# Swapping residues in a nanobody against an SmpA/OmlA lipoprotein

The target is an SmpA/OmlA domain-containing lipoprotein from an Omnitrophica bacterium.

Target sequence: MRRTLLIGLAVMCVAGCQTSKPLHVAAKDVRTAYVRQNPQLESPVKRAIRGGRVIPGMSKDDVEASWGEPYLRGGSRWEYRGWRNIYILFSGDRVTSVNFYSNL

Starting nanobody, numbered sequentially like the target: QVQLQESGGGLVQPGGSLRLSCAASGDLSNINIFGWYRQAPGHQRELVAVKVDDDSPLYTESVKGRFTISRDNARKMVYLQMNSLKPEDTAVYYCNAQKYYDDDGIVGGDAYWGQGTQVTVSS

All structures and effects on binding here are a model's predictions, presumably reasonable but not measured.

## Step 1: p.Val52Lys and p.Asp102Glu

Together, p.Val52Lys in CDR2 and p.Asp102Glu in CDR3 are predicted to diminish binding sharply. Originally, the binder's Val52 rests against target Ile55, and its Asp102 grazes target Arg53. The variant cannot be placed reliably, so its contacts are unknown. A charged lysine may suit the hydrophobic Ile55 poorly, but either swap could be responsible.

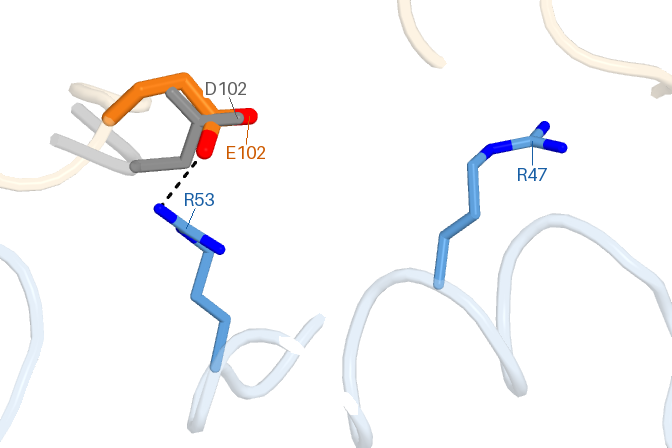
The p.Asp102Glu site with target Arg47 and Arg53, showing the old side chain in gray, the new in orange and target residues in blue. These views use one predicted model apiece and draw its polar contacts as dashes; the description keeps to bonds found in a majority of the models.

## Step 2: p.Tyr101Arg and p.Asp102Ser

The CDR3 swaps p.Tyr101Arg and p.Asp102Ser are predicted to leave binding about the same. Binder residue 101 trades a backbone hydrogen bond to target Ser20 for a glancing contact with target Phe100, and residue 102 drifts from target Arg53. As the binder repositions, its Ile106 also leaves target Met12. These contacts appear dispensable, and the starting design stays.

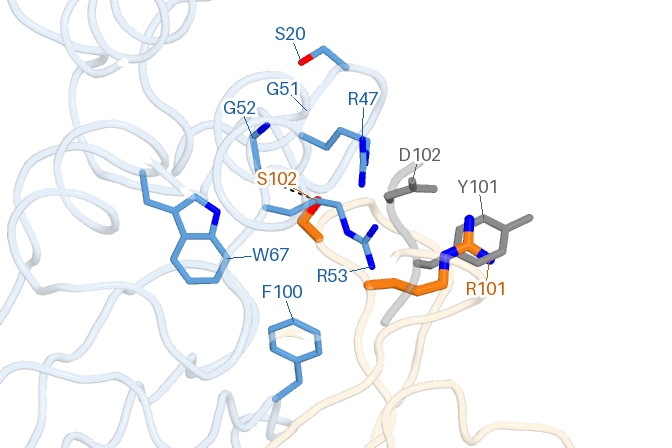
The swaps p.Tyr101Arg and p.Asp102Ser, with target residues including Ser20, Arg53 and Phe100.

## Step 3: p.Ala111Asn

On its own, p.Ala111Asn in CDR3 is predicted to boost binding. Alanine only brushes target Asn99, whereas the new amide hydrogen-bonds to Asn99 and to the backbone of target Val98. An exposed strand offers polar groups that a methyl cannot satisfy, which probably explains the gain, even though the binder moves and loses contacts with target Ser97 and Met12. This variant becomes the best design so far.

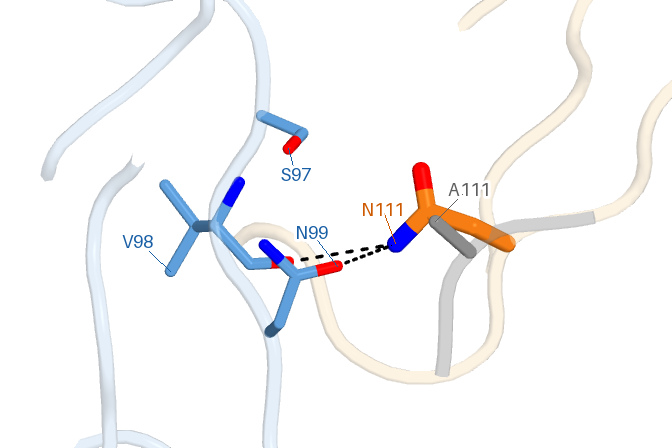
The swap p.Ala111Asn beside target Ser97, Val98 and Asn99.

## Step 4: p.Ser56Thr, p.Asp104Gly and p.Gly109Ala

With p.Ser56Thr in CDR2 and p.Asp104Gly and p.Gly109Ala in CDR3, the nanobody is predicted to bind more tightly. The swapped residues themselves gain little. Residue 56 still skims target Ser43 and Pro44, residue 104 leaves target Thr19, and residue 109 loses a backbone hydrogen bond to target Val98. The benefit may be indirect, since the binder resettles and its Asp55 now hydrogen-bonds to target Ser43. All three swaps carry forward.

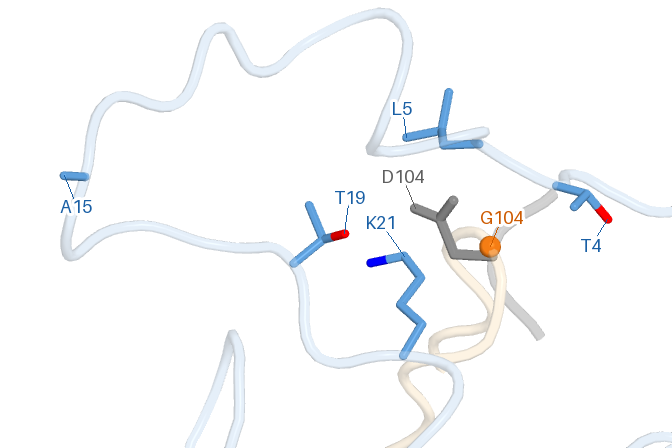
The swap p.Asp104Gly, with target residues including Thr19 and Lys21.

## Step 5: p.Ile33Val

Trimming CDR1 with p.Ile33Val is expected to hurt binding. The binder's isoleucine just reaches target Ile55, while valine, a carbon shorter, makes no lasting contact. Binder Val52 now leans on Ile55, apparently without making up the difference. The swap is dropped.

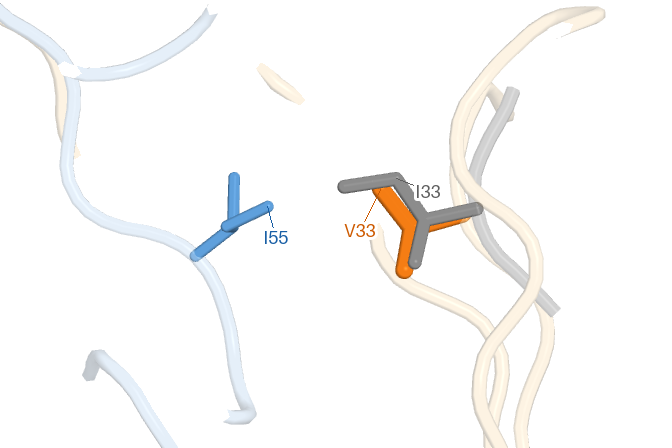
The swap p.Ile33Val near target Ile55.

## Step 6: p.Gln98Lys

The CDR3 swap p.Gln98Lys is predicted to diminish binding greatly. Lysine lies more fully against target Pro56 than glutamine does, but binder Asn111 loses its hydrogen bond to the target's Val98 backbone. That loss, or an unpaired charge beside a nonpolar ring, may outweigh the added contact. Glutamine stays.

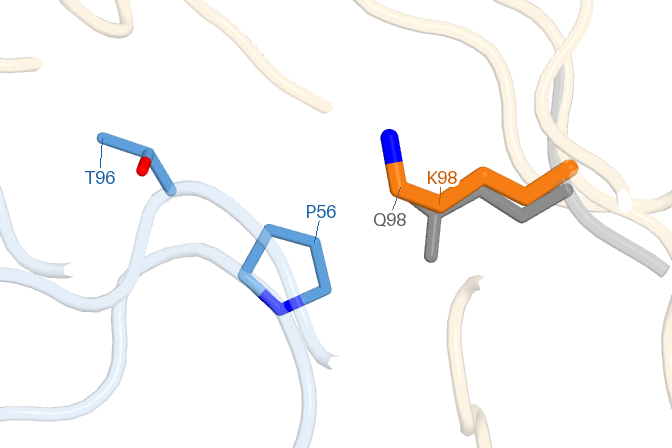
The swap p.Gln98Lys with target Pro56 and Thr96.

## Step 7: p.Asp103Gly, p.Ala109Ser and p.Asp110Val

Combining p.Asp103Gly, p.Ala109Ser and p.Asp110Val in CDR3 gives a design predicted to bind far more weakly. Glycine removes the binder's salt bridge to target Lys21, and binder Asp55 parts from target Ser43. The new serine hydrogen-bonds to the target's Val98 backbone, while residue 110 still only grazes target Phe100. The lost charge pair is a plausible cause, though it is not tested alone. None of the swaps is kept.

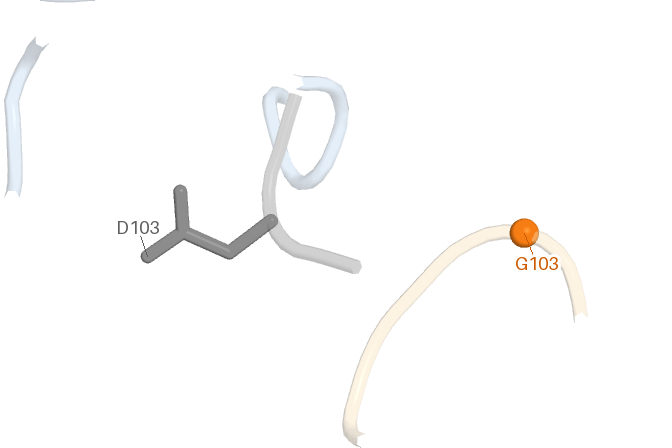
The p.Asp103Gly site with the old binder laid onto the new pose, where no target residue is close enough to draw.

## Step 8: p.Val50Trp, p.Asp103Leu and p.Gly105Tyr

The trio of p.Val50Trp in CDR2 and p.Asp103Leu and p.Gly105Tyr in CDR3 is expected to hurt binding badly. Tryptophan covers target Pro56 and Gly57 and hydrogen-bonds to the Pro56 backbone, and tyrosine brushes target Val25. Leucine, however, cannot keep the salt bridge to target Lys21, and the displaced binder loses contacts with target Ser43 and Val45. Added bulk seems a poor trade for these, and the set is discarded.

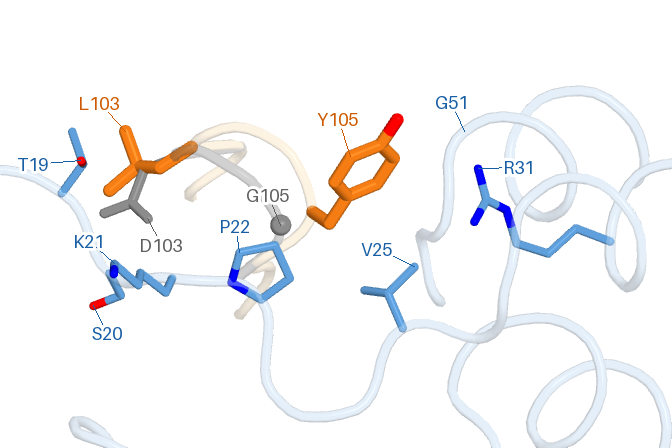
The swaps p.Asp103Leu and p.Gly105Tyr, with target residues including Lys21, Pro22 and Val25.

## Step 9: p.Asp55Met and p.Tyr101Thr

Pairing p.Asp55Met in CDR2 with p.Tyr101Thr in CDR3 is predicted to diminish binding severely. In the best design so far, binder Asp55 hydrogen-bonds to target Ser43 and forms a salt bridge with target Arg47, while binder Tyr101 lies against target Phe100. Methionine has no charge and threonine no ring, so both sites could suffer. The model finds no dependable arrangement, and the pair is set aside.

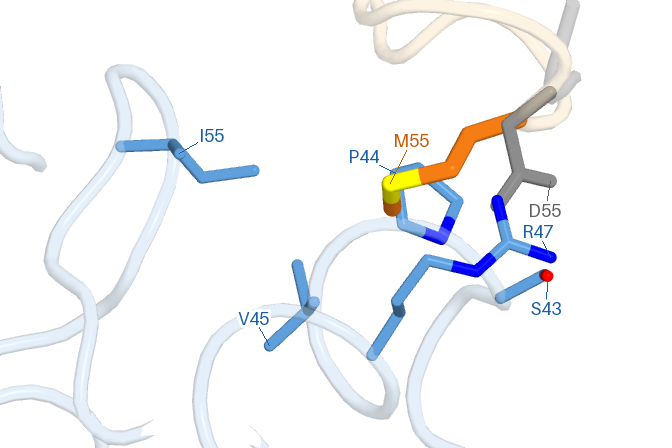
The p.Asp55Met variant laid onto the earlier design's pose, with target residues including Ser43, Pro44 and Arg47.

## Step 10: p.Leu58Thr and p.Tyr100Leu

With p.Leu58Thr in CDR2 and p.Tyr100Leu in CDR3, the nanobody is predicted to bind much more weakly. Binder Leu58 normally nestles against target Glu42, Pro44 and Val45, and binder Tyr100 against target Arg53. Threonine offers less hydrophobic surface, and leucine lacks the aromatic face that often suits arginine. The variant's placement is too uncertain to check either explanation, and neither swap is retained.

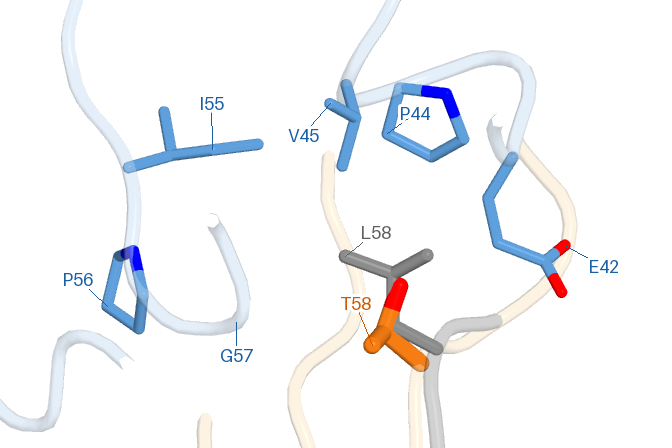
The swap p.Leu58Thr, with target residues including Glu42, Pro44 and Val45.

## Step 11: p.Asp55Glu and p.Tyr100Phe

The conservative swaps p.Asp55Glu and p.Tyr100Phe are expected to hurt binding greatly. Glutamate keeps the salt bridge to target Arg47 but loses the hydrogen bond to target Ser43. Phenylalanine only skims target Arg53, where tyrosine sits snugly. Preserving charge and aromaticity is apparently not enough: the acid's length, the ring's hydroxyl or both may matter. The best design so far is unchanged.

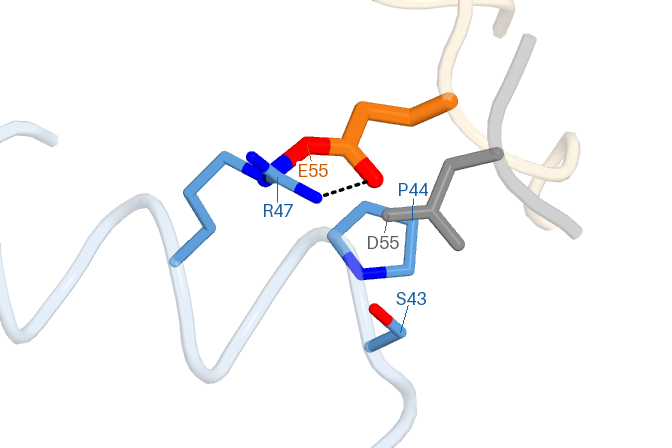
The swap p.Asp55Glu with target Ser43, Pro44 and Arg47.

## Step 12: p.Asn32Asp and p.Ile106Thr

Introducing p.Asn32Asp in CDR1 and p.Ile106Thr in CDR3 is predicted to boost binding. Where asparagine makes no stable contact, aspartate forms a salt bridge with target Arg53. The smaller, more polar threonine settles against target Arg84, which isoleucine only brushes. The binder also adjusts so that its Ile33 sits firmly on target Ile55. Either swap may contribute, and both join the best design so far.

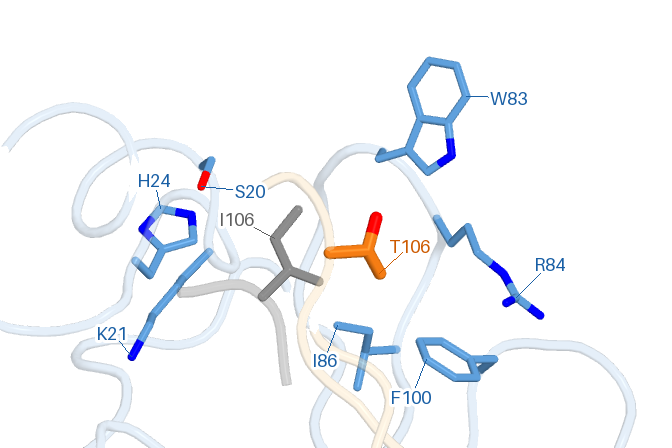
The swap p.Ile106Thr, with target residues including Trp83, Arg84, Ile86 and Phe100.

## Step 13: p.Val52Trp

Enlarging a CDR2 side chain with p.Val52Trp is predicted to diminish binding steeply. Valine sits against target Pro44, whereas tryptophan spreads across target Arg47, Ala48, Arg53 and Ile55. The binder moves, and its Thr106 comes away from target Arg84. Alongside the lysine variant of step 1, this suggests that the site suits a compact residue. Valine stays.

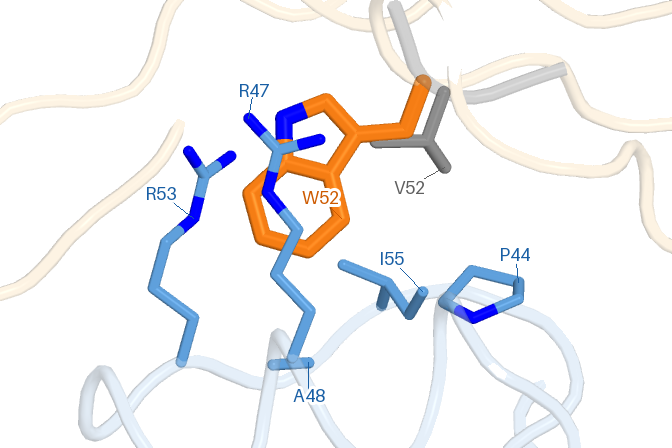
The swap p.Val52Trp among target Pro44, Arg47, Ala48, Arg53 and Ile55.

## Step 14: p.Leu58Met and p.Val107Ile

Little change in binding is predicted for p.Leu58Met in CDR2 with p.Val107Ile in CDR3. Methionine keeps leucine's contacts with target Glu42, Pro44 and Val45 and also reaches target Ile55. Isoleucine meets target Arg53, replacing valine's light contacts around target Pro22 and Trp67. Both sites seem to tolerate a similar hydrophobic residue, but the pair is not adopted.

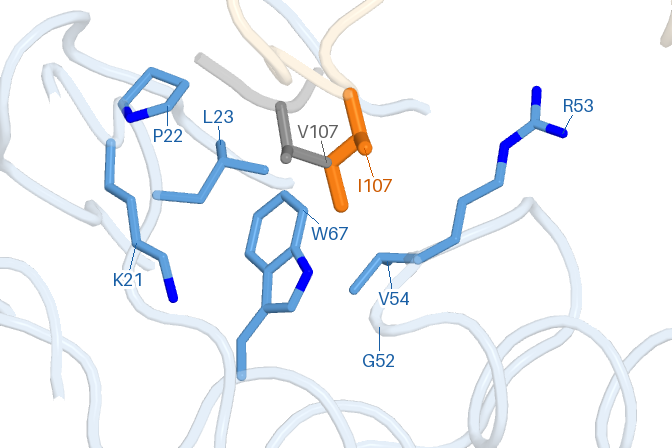
The swap p.Val107Ile, with target residues including Pro22, Arg53 and Trp67.

## Step 15: p.Tyr101Phe and p.Asp110Met

The CDR3 pair p.Tyr101Phe and p.Asp110Met is expected to help binding. The binder's new phenylalanine keeps its contact with target Phe100 and adds one with target Arg84. Methionine lies against the same target ring as aspartate does, and is plausibly a better partner for that nonpolar surface. Although binder Asn111 loses its hydrogen bond to target Asn99, both swaps carry forward.

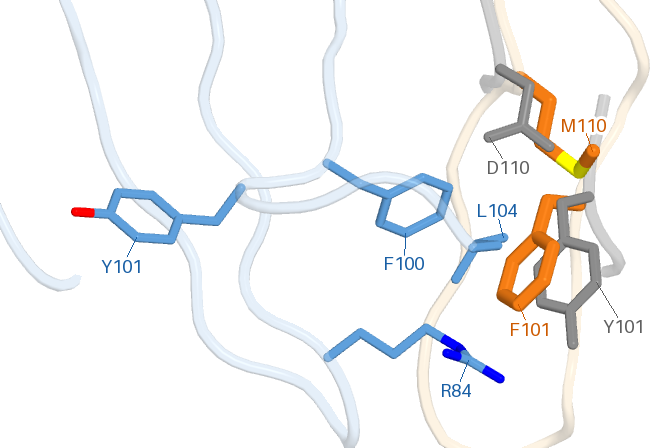
The swaps p.Tyr101Phe and p.Asp110Met, with target residues including Arg84 and Phe100.

## Step 16: p.Ile33Met and p.Gly104Ile

The design with p.Ile33Met in CDR1 and p.Gly104Ile in CDR3 is predicted to bind more weakly. Methionine retains target Ile55 and adds Pro56. Isoleucine meets target Ala10 and Cys17, away from glycine's place near target Trp83. In the altered arrangement, binder Asp103 and Gly105 both lose Trp83, and binder Val52 leaves target Pro44. The loop may need glycine's flexibility to fit there. The pair is dropped.

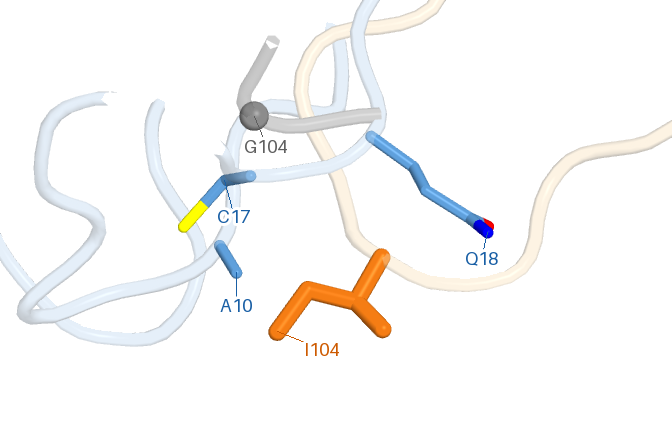
The swap p.Gly104Ile with the old binder laid onto the new pose, near target Ala10, Cys17 and Gln18.

## Step 17: p.Phe101Leu and p.Thr106Phe

Making p.Phe101Leu and p.Thr106Phe in CDR3 is predicted to diminish binding. Leucine preserves the contacts with target Arg84 and Phe100, so suspicion falls on residue 106. Threonine there hydrogen-bonds to the backbone of target Trp83 and Arg84, while phenylalanine, bulky and without a hydroxyl, finds no lasting partner. Neighboring binder residues also lose hydrogen bonds to target Trp83 and His24. Neither swap is kept.

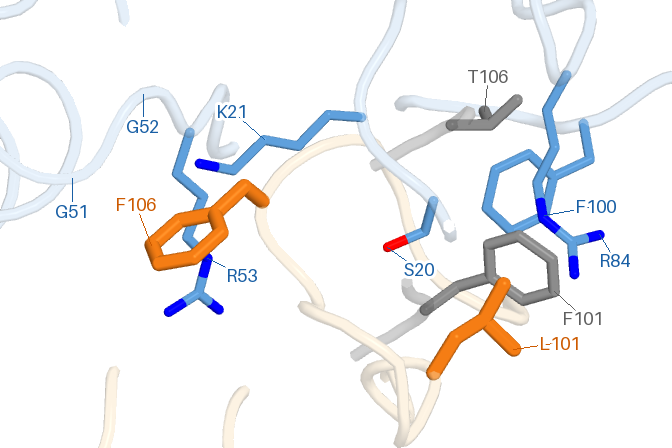
The swaps p.Thr106Phe and p.Phe101Leu with the old binder laid onto the new pose, and target residues including Arg84 and Phe100.

## Step 18: p.Gly104Glu and p.Gly105Ser

Replacing adjacent CDR3 glycines through p.Gly104Glu and p.Gly105Ser is expected to hurt binding. Binder Gly105 forms backbone hydrogen bonds with target Leu23 and Trp83, and serine keeps neither. Glutamate merely brushes the target around Ala15 and Thr19. The binder gains contacts with target Ser20, but its Asp103 and Thr106 lose their hold on Trp83. Side chains here probably obstruct the close backbone approach, and the glycines stay.

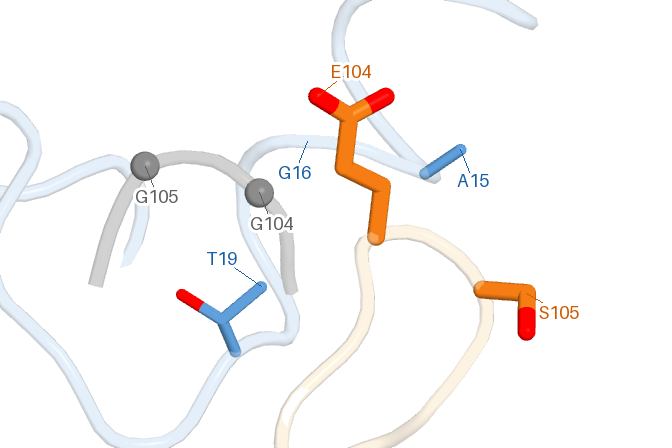
The swaps p.Gly104Glu and p.Gly105Ser with the old binder laid onto the new pose, near target Ala15, Gly16 and Thr19.

## The final design

The best design overall comes from step 15 and carries p.Asn32Asp, p.Ser56Thr, p.Tyr101Phe, p.Asp104Gly, p.Ile106Thr, p.Gly109Ala, p.Asp110Met and p.Ala111Asn. It is predicted to bind far more tightly than the starting nanobody, with a confidently modelled interface.

Final sequence: QVQLQESGGGLVQPGGSLRLSCAASGDLSNIDIFGWYRQAPGHQRELVAVKVDDDTPLYTESVKGRFTISRDNARKMVYLQMNSLKPEDTAVYYCNAQKYFDDGGTVGAMNYWGQGTQVTVSS

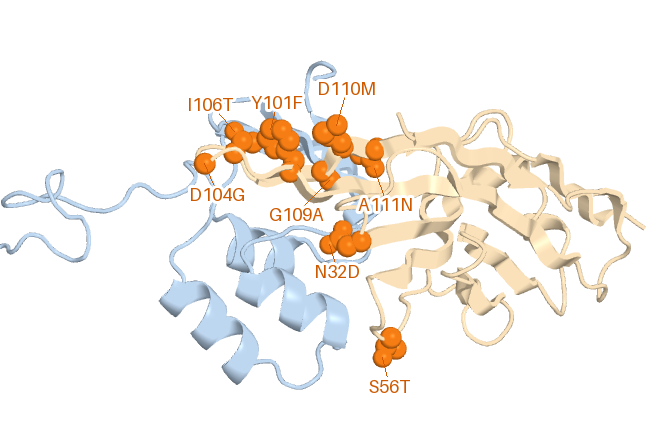
The final complex, with the target in pale blue, the binder in pale orange and side chains that differ from the start as orange spheres.

## What this target wants from a binder

The predictions favor acidic binder residues facing the target's arginines: Asp32 at Arg53, Asp103 at Arg84, and Asp55 at Arg47, where it also hydrogen-bonds to Ser43. They favor moderately sized hydrophobic residues at binder positions 33, 52 and 58, against target Ile55, Pro44 and Val45. Binder Tyr100 rests on target Arg53, while binder Phe101 and Met110 cover target Phe100.

The modelled CDR3 also grips the target's backbone. Flexible Gly104 and Gly105 and a small, polar Thr106 appear to suit the surface around target Trp83, and binder Asn111 supplies an amide for target Val98.

The predictions argue against shortening binder Ile33, putting tryptophan at 52 or putting lysine at 98, each tested alone. Less certainly, because the swaps come in groups, they disfavor replacing binder Asp55, Tyr100 or Asp103 and adding bulk at 104 to 106. Extra contact at one site often fails to improve predicted binding when hydrogen bonds or salt bridges are lost elsewhere.